Client: The target is an HRDC domain-containing protein from Flavobacteriaceae, possibly just one domain of it.

Target sequence: LQQPGSFMMTEDHIYEVGGSDSIVSAGRSGGTDENLVKILKELRKNVAKKRGLAPYLVFQDPSLEDMALKYPVTIEELGNIHGVGEGKAKKYGQEFIDTISRYVEENDITR

Starting nanobody, numbered sequentially: DVQLVESGGGLVQPGGSLRLSCAASESISGIYFMAWYRQGPGEQRELVAVIFKNGLTVYADSVKGRFTISRDNAKNMVYLLMSNLRPEDTAVYYCNRPRGRPWGQGTQVTVSS

Here is the predicted structure of the unmutated complex.
């Protein structure tokens, strides 16, 4: 299966207001992967429930969105995600890394 | 190599139901997550539903509330129960791609009056 999309300067062109929506064209190479965001939000809910925390105390939405843009597959990479840092990556991150790693493999994501 | 074979597709009217099956050649109990994908005419393949080893499920917004993914590790089966089908659900449906292999043939679902 093939590489969709162009890789030129089109990413600078994706400046549209987030309130509207399905601008994530192609998704995987140029913008936030909305399917992965959804997966990560459900995972966060599950992790938070197991620990007795509100979900935002695990990771905030912008952090999950950044994960779905950058596809971290190691704890070190996760620690470089917006709003995460080394402490949160080590404390909460393993299930997220396992999920993202498998997602990347299953969906042929180029990181 | 785990082989995965999709079945259960067919022609159905809007509002109808189908159950897709994905039969694995080996145990799936150790597989971290299982998923269904679909590819409509002229479209890219998209993720439809995920079920994790621990039973957590995730759905695309377009099918939430209408589709249910499940897994039966004892039978090495993954299912997608589709209800209230719409013309836009028309696609070839695929379960997981085996590591290092091309996608399988999938199973065609056509929703048309």
């Amino acid at each position: 299966l093939q590489q969709p999309g162009s890789f030129m300067m089109t990413e600078d062109h994706i400046y549209e207001v987030g309130g509207s929506d399905s601008i994530v064209s192609a998704g995987r190479s140029g913008g936030t992967d909305e399917n992965l965001v959804k997966i990560l939000k459900e995972l966060r809910k599950n992790v938070a429930k197991k620990r007795g925390l509100a979900p935002y105390l695990v990771f905030q939405d912008p952090s999950l969105e950044d994960m779905a843009l950058k596809y971290p597959v190691t704890i070190e990479e996760l620690g470089n995600i917006h709003g995460v840092g080394e402490g949160k990556a080590k404390k909460y991150g393993q299930e997220f890394i396992d999920t993202i790693s498998r997602y990347v493999e299953e969906n042929d994501i180029t990181r | 190599d785990v082989q995965l074979v999709e079945s259960g597709g067919g022609l159905v009217q809007p509002g109808g139901s189908l159950r897709l099956s994905c039969a694995a050649s080996e145990s799936i109990s150790g597989i971290y997550f299982m998923a269904w994908y679909r590819q409509g005419p002229g479209e890219q393949r998209e993720l439809v539903a995920v079920i994790f080893k621990n039973g957590l499920t995730v759905y695309a917004d377009s099918v939430k509330g209408r589709f249910t993914i499940s897994r039966d590790n004892a039978k090495n089966m993954v299912y997608l129960l589709m209800s209230n089908l719409r013309p836009e659900d028309t696609a070839v449906y695929y379960c997981n791609r085996p590591r290092g292999r091309p996608w399988g043939q999938g199973t065609q679902v056509t929703v048309s009056s």

Consultant: Every structure and outcome here is computed, and none is measured in a lab.

Client: What does L56I do? L56, in the binder's CDR2, only grazes target E42, L43 and N46.

Consultant: The ranking is essentially unchanged, so the starting design remains the running best. I56 packs against target N46. The two side chains match in size and oiliness, which probably makes them interchangeable in this pose.

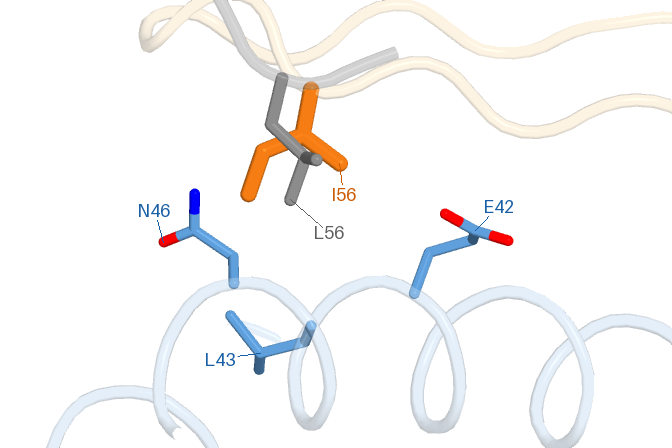
L56I beside target E42, L43 and N46, with the old side chain gray, the new one orange and target residues blue. Throughout, dashed lines are the polar contacts of just the one model drawn; only those that persist from model to model count as bonds in the text.

Client: And P98L, in CDR3? The proline has no consistent contact with the target.

Consultant: It comes out ahead in the prediction and becomes the running best. L98 packs against target Y103, plausibly giving that ring a nonpolar partner. The binder also shifts: the backbones of its Y32 and F33 hydrogen-bond to target E106, and its F33 reaches target I39. In exchange, binder Y32 leaves target D98 and T99, and binder F52 leaves T99.

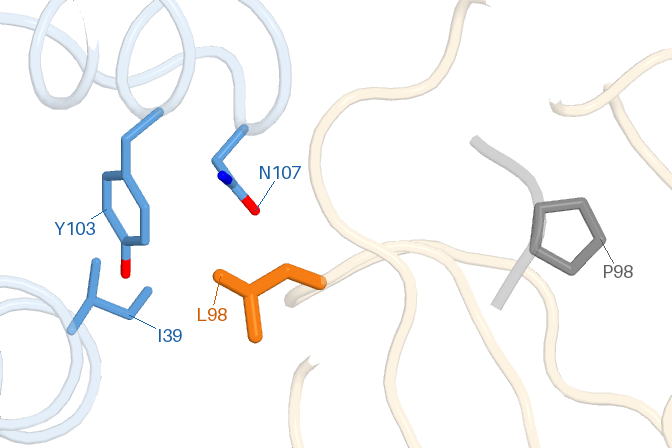
P98L overlaid near target I39, Y103 and N107.

Client: With L98 kept, L56 now rests against target E42, L43 and N46. How does L56Q fare?

Consultant: It ranks worse. The pose moves, and Q56 only brushes target L43 and N46. A polar amide seems a poor substitute for leucine on this helical surface.

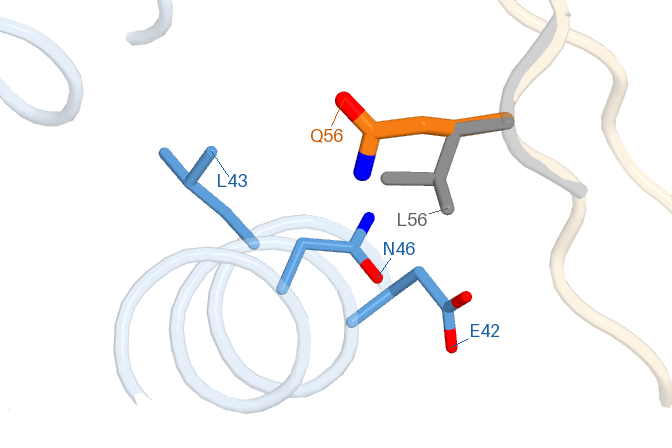
L56Q overlaid near target E42, L43 and N46.

Client: What about F33L, in CDR1? The ring lies against target I39, T99, R102 and Y103, and its backbone bonds to E106.

Consultant: Predicted affinity decreases, and no reliable pose emerges. Leucine is still hydrophobic, but may be too small to span those residues.

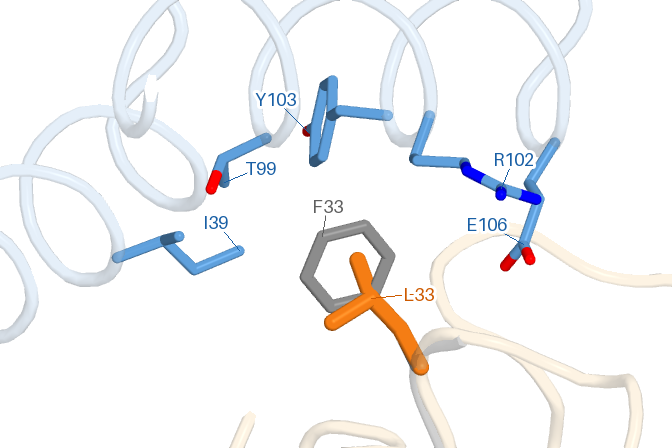
F33L overlaid near target I39, T99, R102, Y103 and E106.

Client: How about L56S, at the leucine lying on target E42, L43 and N46?

Consultant: This is a poorer predicted binder, and its placement is uncertain. Serine is short and polar, so it presumably gives up the leucine's packing.

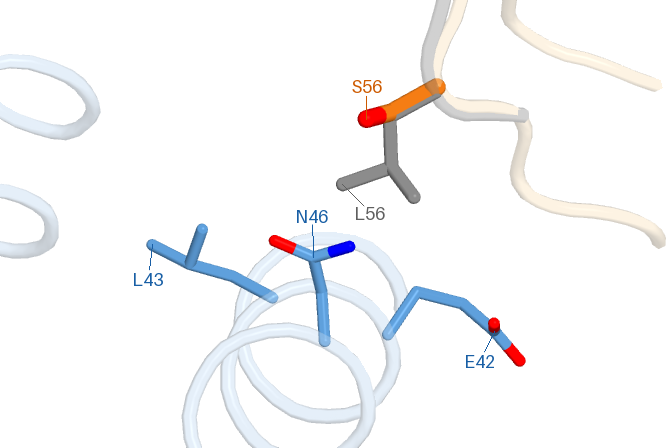
L56S overlaid near target E42, L43 and N46.

Client: In CDR3, R99 forms a salt bridge with target D33 and packs on N107. What happens with R99G?

Consultant: It ranks better, making P98L/R99G the running best. The binder repositions, and the G99 backbone hydrogen-bonds to target N107. Shedding the side chain may let the loop settle more comfortably, outweighing the lost salt bridge.

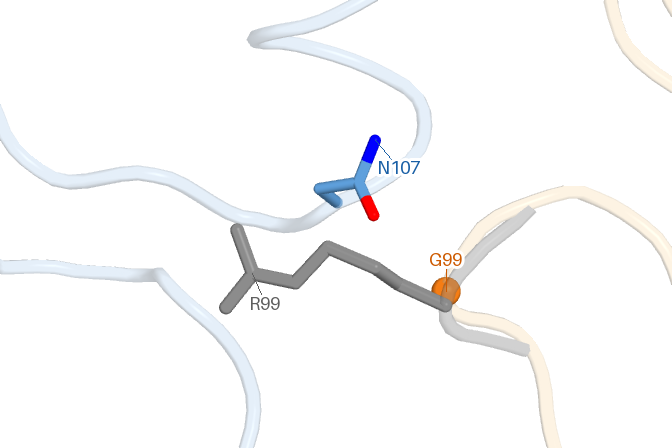
R99G overlaid near target N107.

Client: And F33K on that design? F33 here contacts target T99, R102 and Y103, with its backbone bonded to E106.

Consultant: It comes out far behind in the prediction, with no dependable pose. Lysine lacks the flat ring and would bring positive charge close to target R102, and either could be costly.

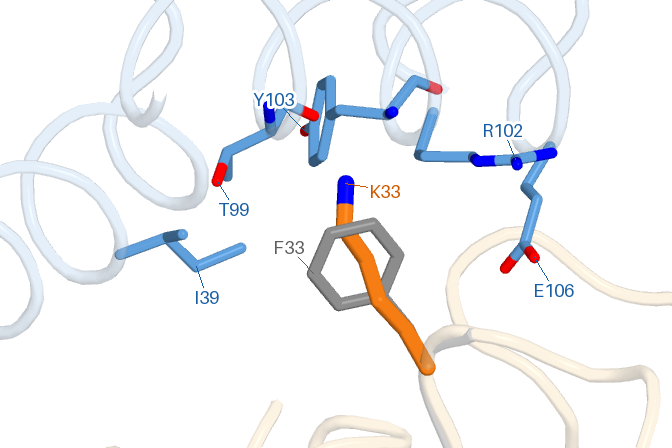
F33K overlaid near target I39, T99, R102, Y103 and E106.

Client: L56 currently packs against target L43 and N46. What does L56K do?

Consultant: It is expected to hurt. In a shifted pose, K56 forms a salt bridge with target E95, binder R97 bonds to the backbone of target E106, and binder L98 meets target I39. These gains apparently cannot replace nonpolar packing at position 56.

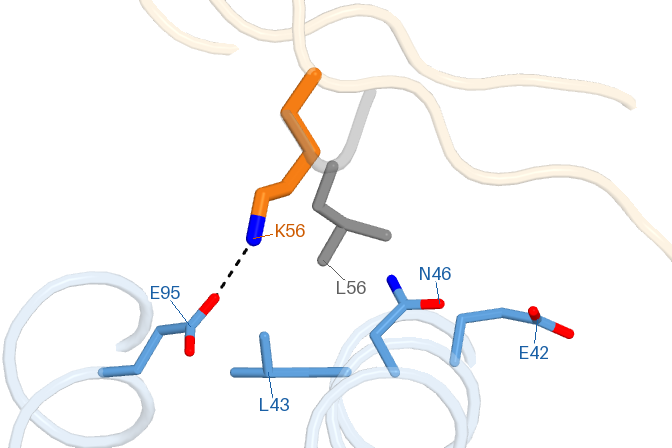
L56K with target E42, L43, N46 and E95.

Client: What of V58L, also in CDR2? The valine sits against target K38, I39 and E42.

Consultant: It ranks worse. L58 keeps target I39 and E42 but trades K38 for L43. The binder moves, losing the contact of its framework L47 with target N35 and the bond from its G99 to target N107. The extra bulk may push it out of position.

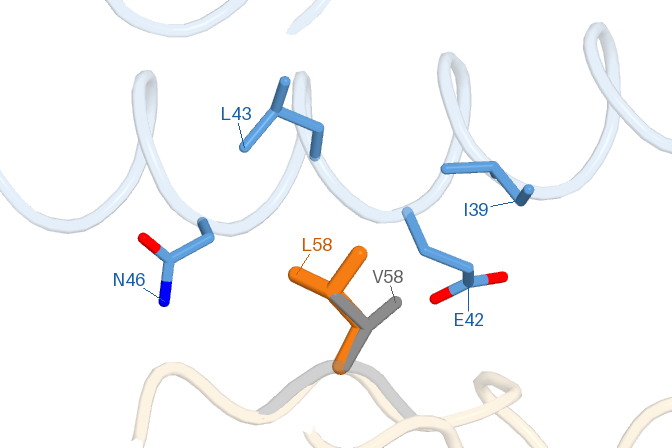
V58L overlaid near target I39, E42, L43 and N46.

Client: And G99L, where the glycine backbone bonds to target N107?

Consultant: Predicted affinity decreases. L99 packs on target N107 in place of that bond. As the pose shifts, binder R97 bonds to the backbone of target E106, while binder L47 leaves target N35. Glycine outranks both arginine and leucine, suggesting that this position favors smallness or flexibility.

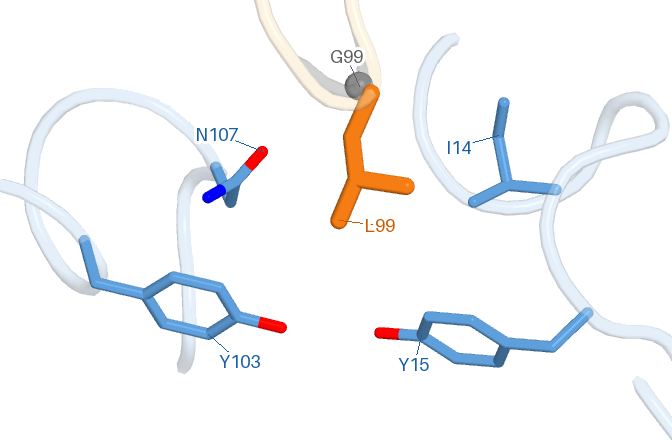
G99L overlaid near target I14, Y15, Y103 and N107.

Client: In CDR1, Y32 leans on target R102, and its backbone bonds to E106. How does Y32L fare?

Consultant: It is a much poorer predicted binder, and cannot be placed with confidence. Aromatic rings pair well with arginine, an interaction that leucine probably cannot reproduce.

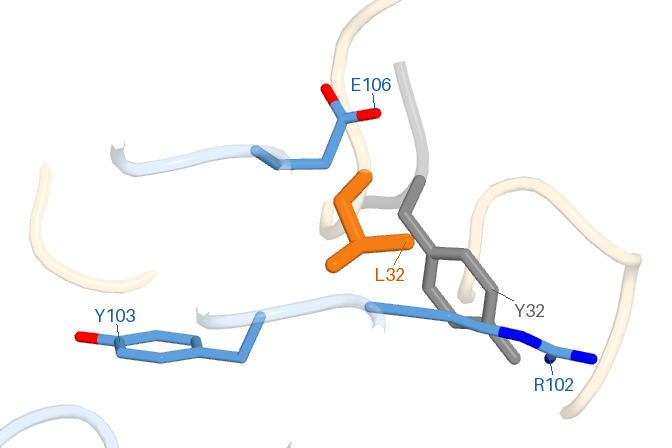
Y32L with target R102, Y103 and E106.

Client: What about F33R, replacing the ring that lies on target T99, R102 and Y103?

Consultant: It ranks far worse, with no trustworthy pose. Arginine has a flat end, but like lysine it is positively charged, which likely suits neither target R102 nor the nonpolar surface around it.

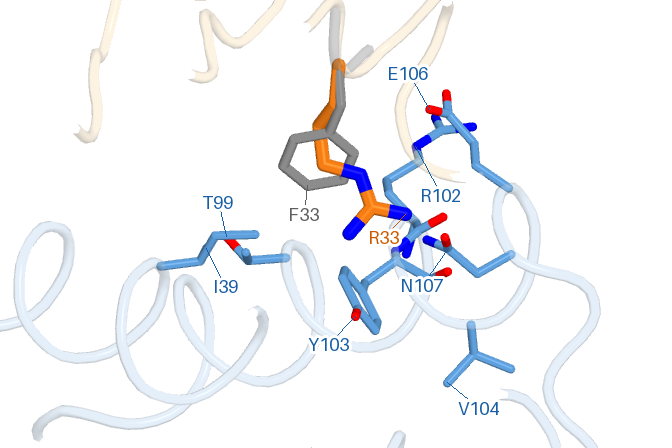
F33R overlaid near target I39, T99, R102, Y103, V104, E106 and N107.

Client: L98 packs against target Y103. What does L98P do now that G99 is present?

Consultant: Predicted affinity decreases sharply. The pose changes, and P98 touches target E106 instead of Y103. This reversal supports leucine's value, perhaps through both its packing and its freer backbone.

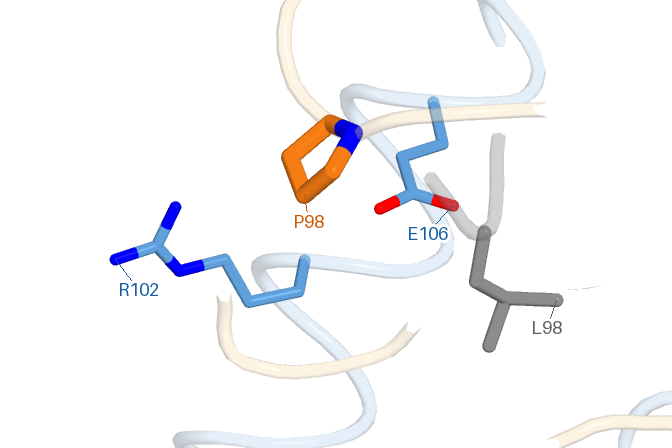
L98P overlaid near target R102 and E106.

Client: And F33L with G99 present? F33 touches target T99, R102 and Y103, and bonds to E106.

Consultant: It comes out far behind in the prediction. L33 keeps the backbone bond but loses the packing. The binder shifts: its L47, F52 and V58 leave target N35, I39 and K38 respectively, and its L98 reaches I39. Binder D61 also lands near the like-charged target E42. The ring seems to hold the wider interface in place.

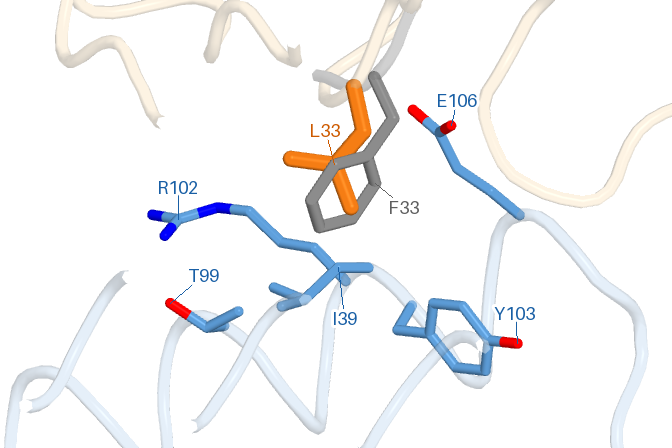
F33L with target I39, T99, R102, Y103 and E106.

Client: How does Y32D do, at the tyrosine that contacts target R102 and E106?

Consultant: It is expected to hurt. D32 packs and forms a salt bridge with target R102, and keeps the backbone bond to E106, but sits close to that glutamate's negative charge. In the altered pose, binder L98 gains target I39, binder F33 loses its bond to E106, and binder V58 leaves target K38. Repulsion and the missing ring may together outweigh the salt bridge.

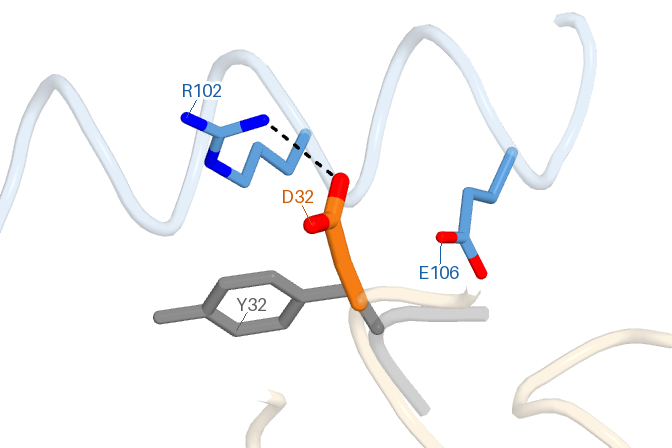
Y32D with target R102 and E106.

Client: What about I31K? This CDR1 isoleucine hardly reaches target E106.

Consultant: It ranks far worse, and the pose is unresolved. So faint a contact doesn't explain that, though I31 might support the shape of its loop.

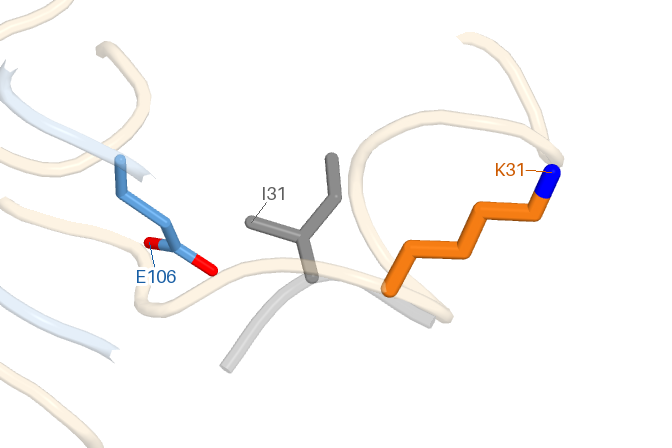
I31K overlaid near target E106.

Client: And F52L, in CDR2, where the ring packs against target I39?

Consultant: Predicted affinity increases greatly, and this becomes the running best. L52 still packs on target I39, but the binder resettles. Its G30 backbone bonds to target R102 and its L56 regains target E42, while its G99 loses the bond to N107. The smaller side chain may allow a closer fit overall.

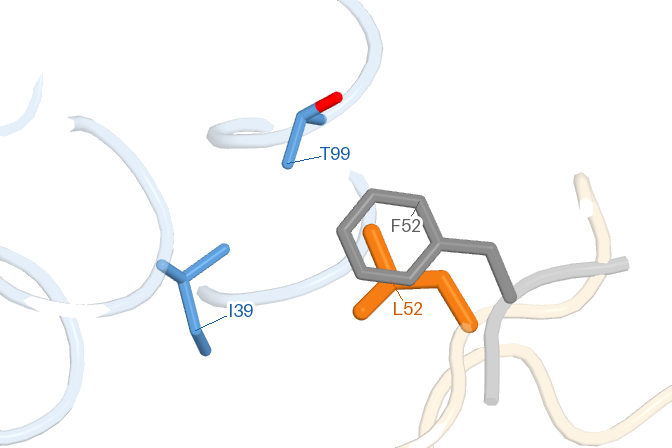
F52L with target I39 and T99.

Client: Which design is best overall?

Consultant: The one carrying F52L/P98L/R99G. It ranks far better than the start, and its predicted interface is confident.

Its sequence: DVQLVESGGGLVQPGGSLRLSCAASESISGIYFMAWYRQGPGEQRELVAVILKNGLTVYADSVKGRFTISRDNAKNMVYLLMSNLRPEDTAVYYCNRLGGRPWGQGTQVTVSS

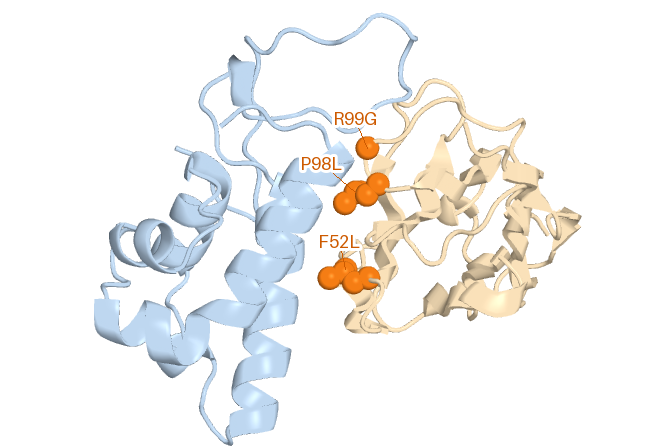
The final complex, target pale blue and binder pale orange, with the substituted side chains as orange spheres.

Client: So what does this target want from a binder?

Consultant: The predictions favor mostly nonpolar packing against its helices, supported by backbone hydrogen bonds. In CDR1, they favor aromatic rings: F33 across target I39, T99, R102 and Y103, and Y32 against target R102. Both bond to target E106 through their backbones, and binder I31 is worth keeping beside them.

In CDR2, they favor modest aliphatic side chains: L52 on target I39, L56 on target E42, L43 and N46, and V58 on target K38, I39 and E42. In CDR3, they favor L98 against target Y103, followed by glycine. Binder L47 on target N35, binder K64 paired with target E42, and the bonds from binder G30 and R97 also appear in the modelled interface, but their individual worth is untested.

The predictions argue against losing either CDR1 ring, lysine at binder position 31, polar or charged residues at 56, extra bulk at 52, 58 or 99, and proline at 98. They also disfavor trading a well-packed side chain for a salt bridge, as at binder positions 32 and 56.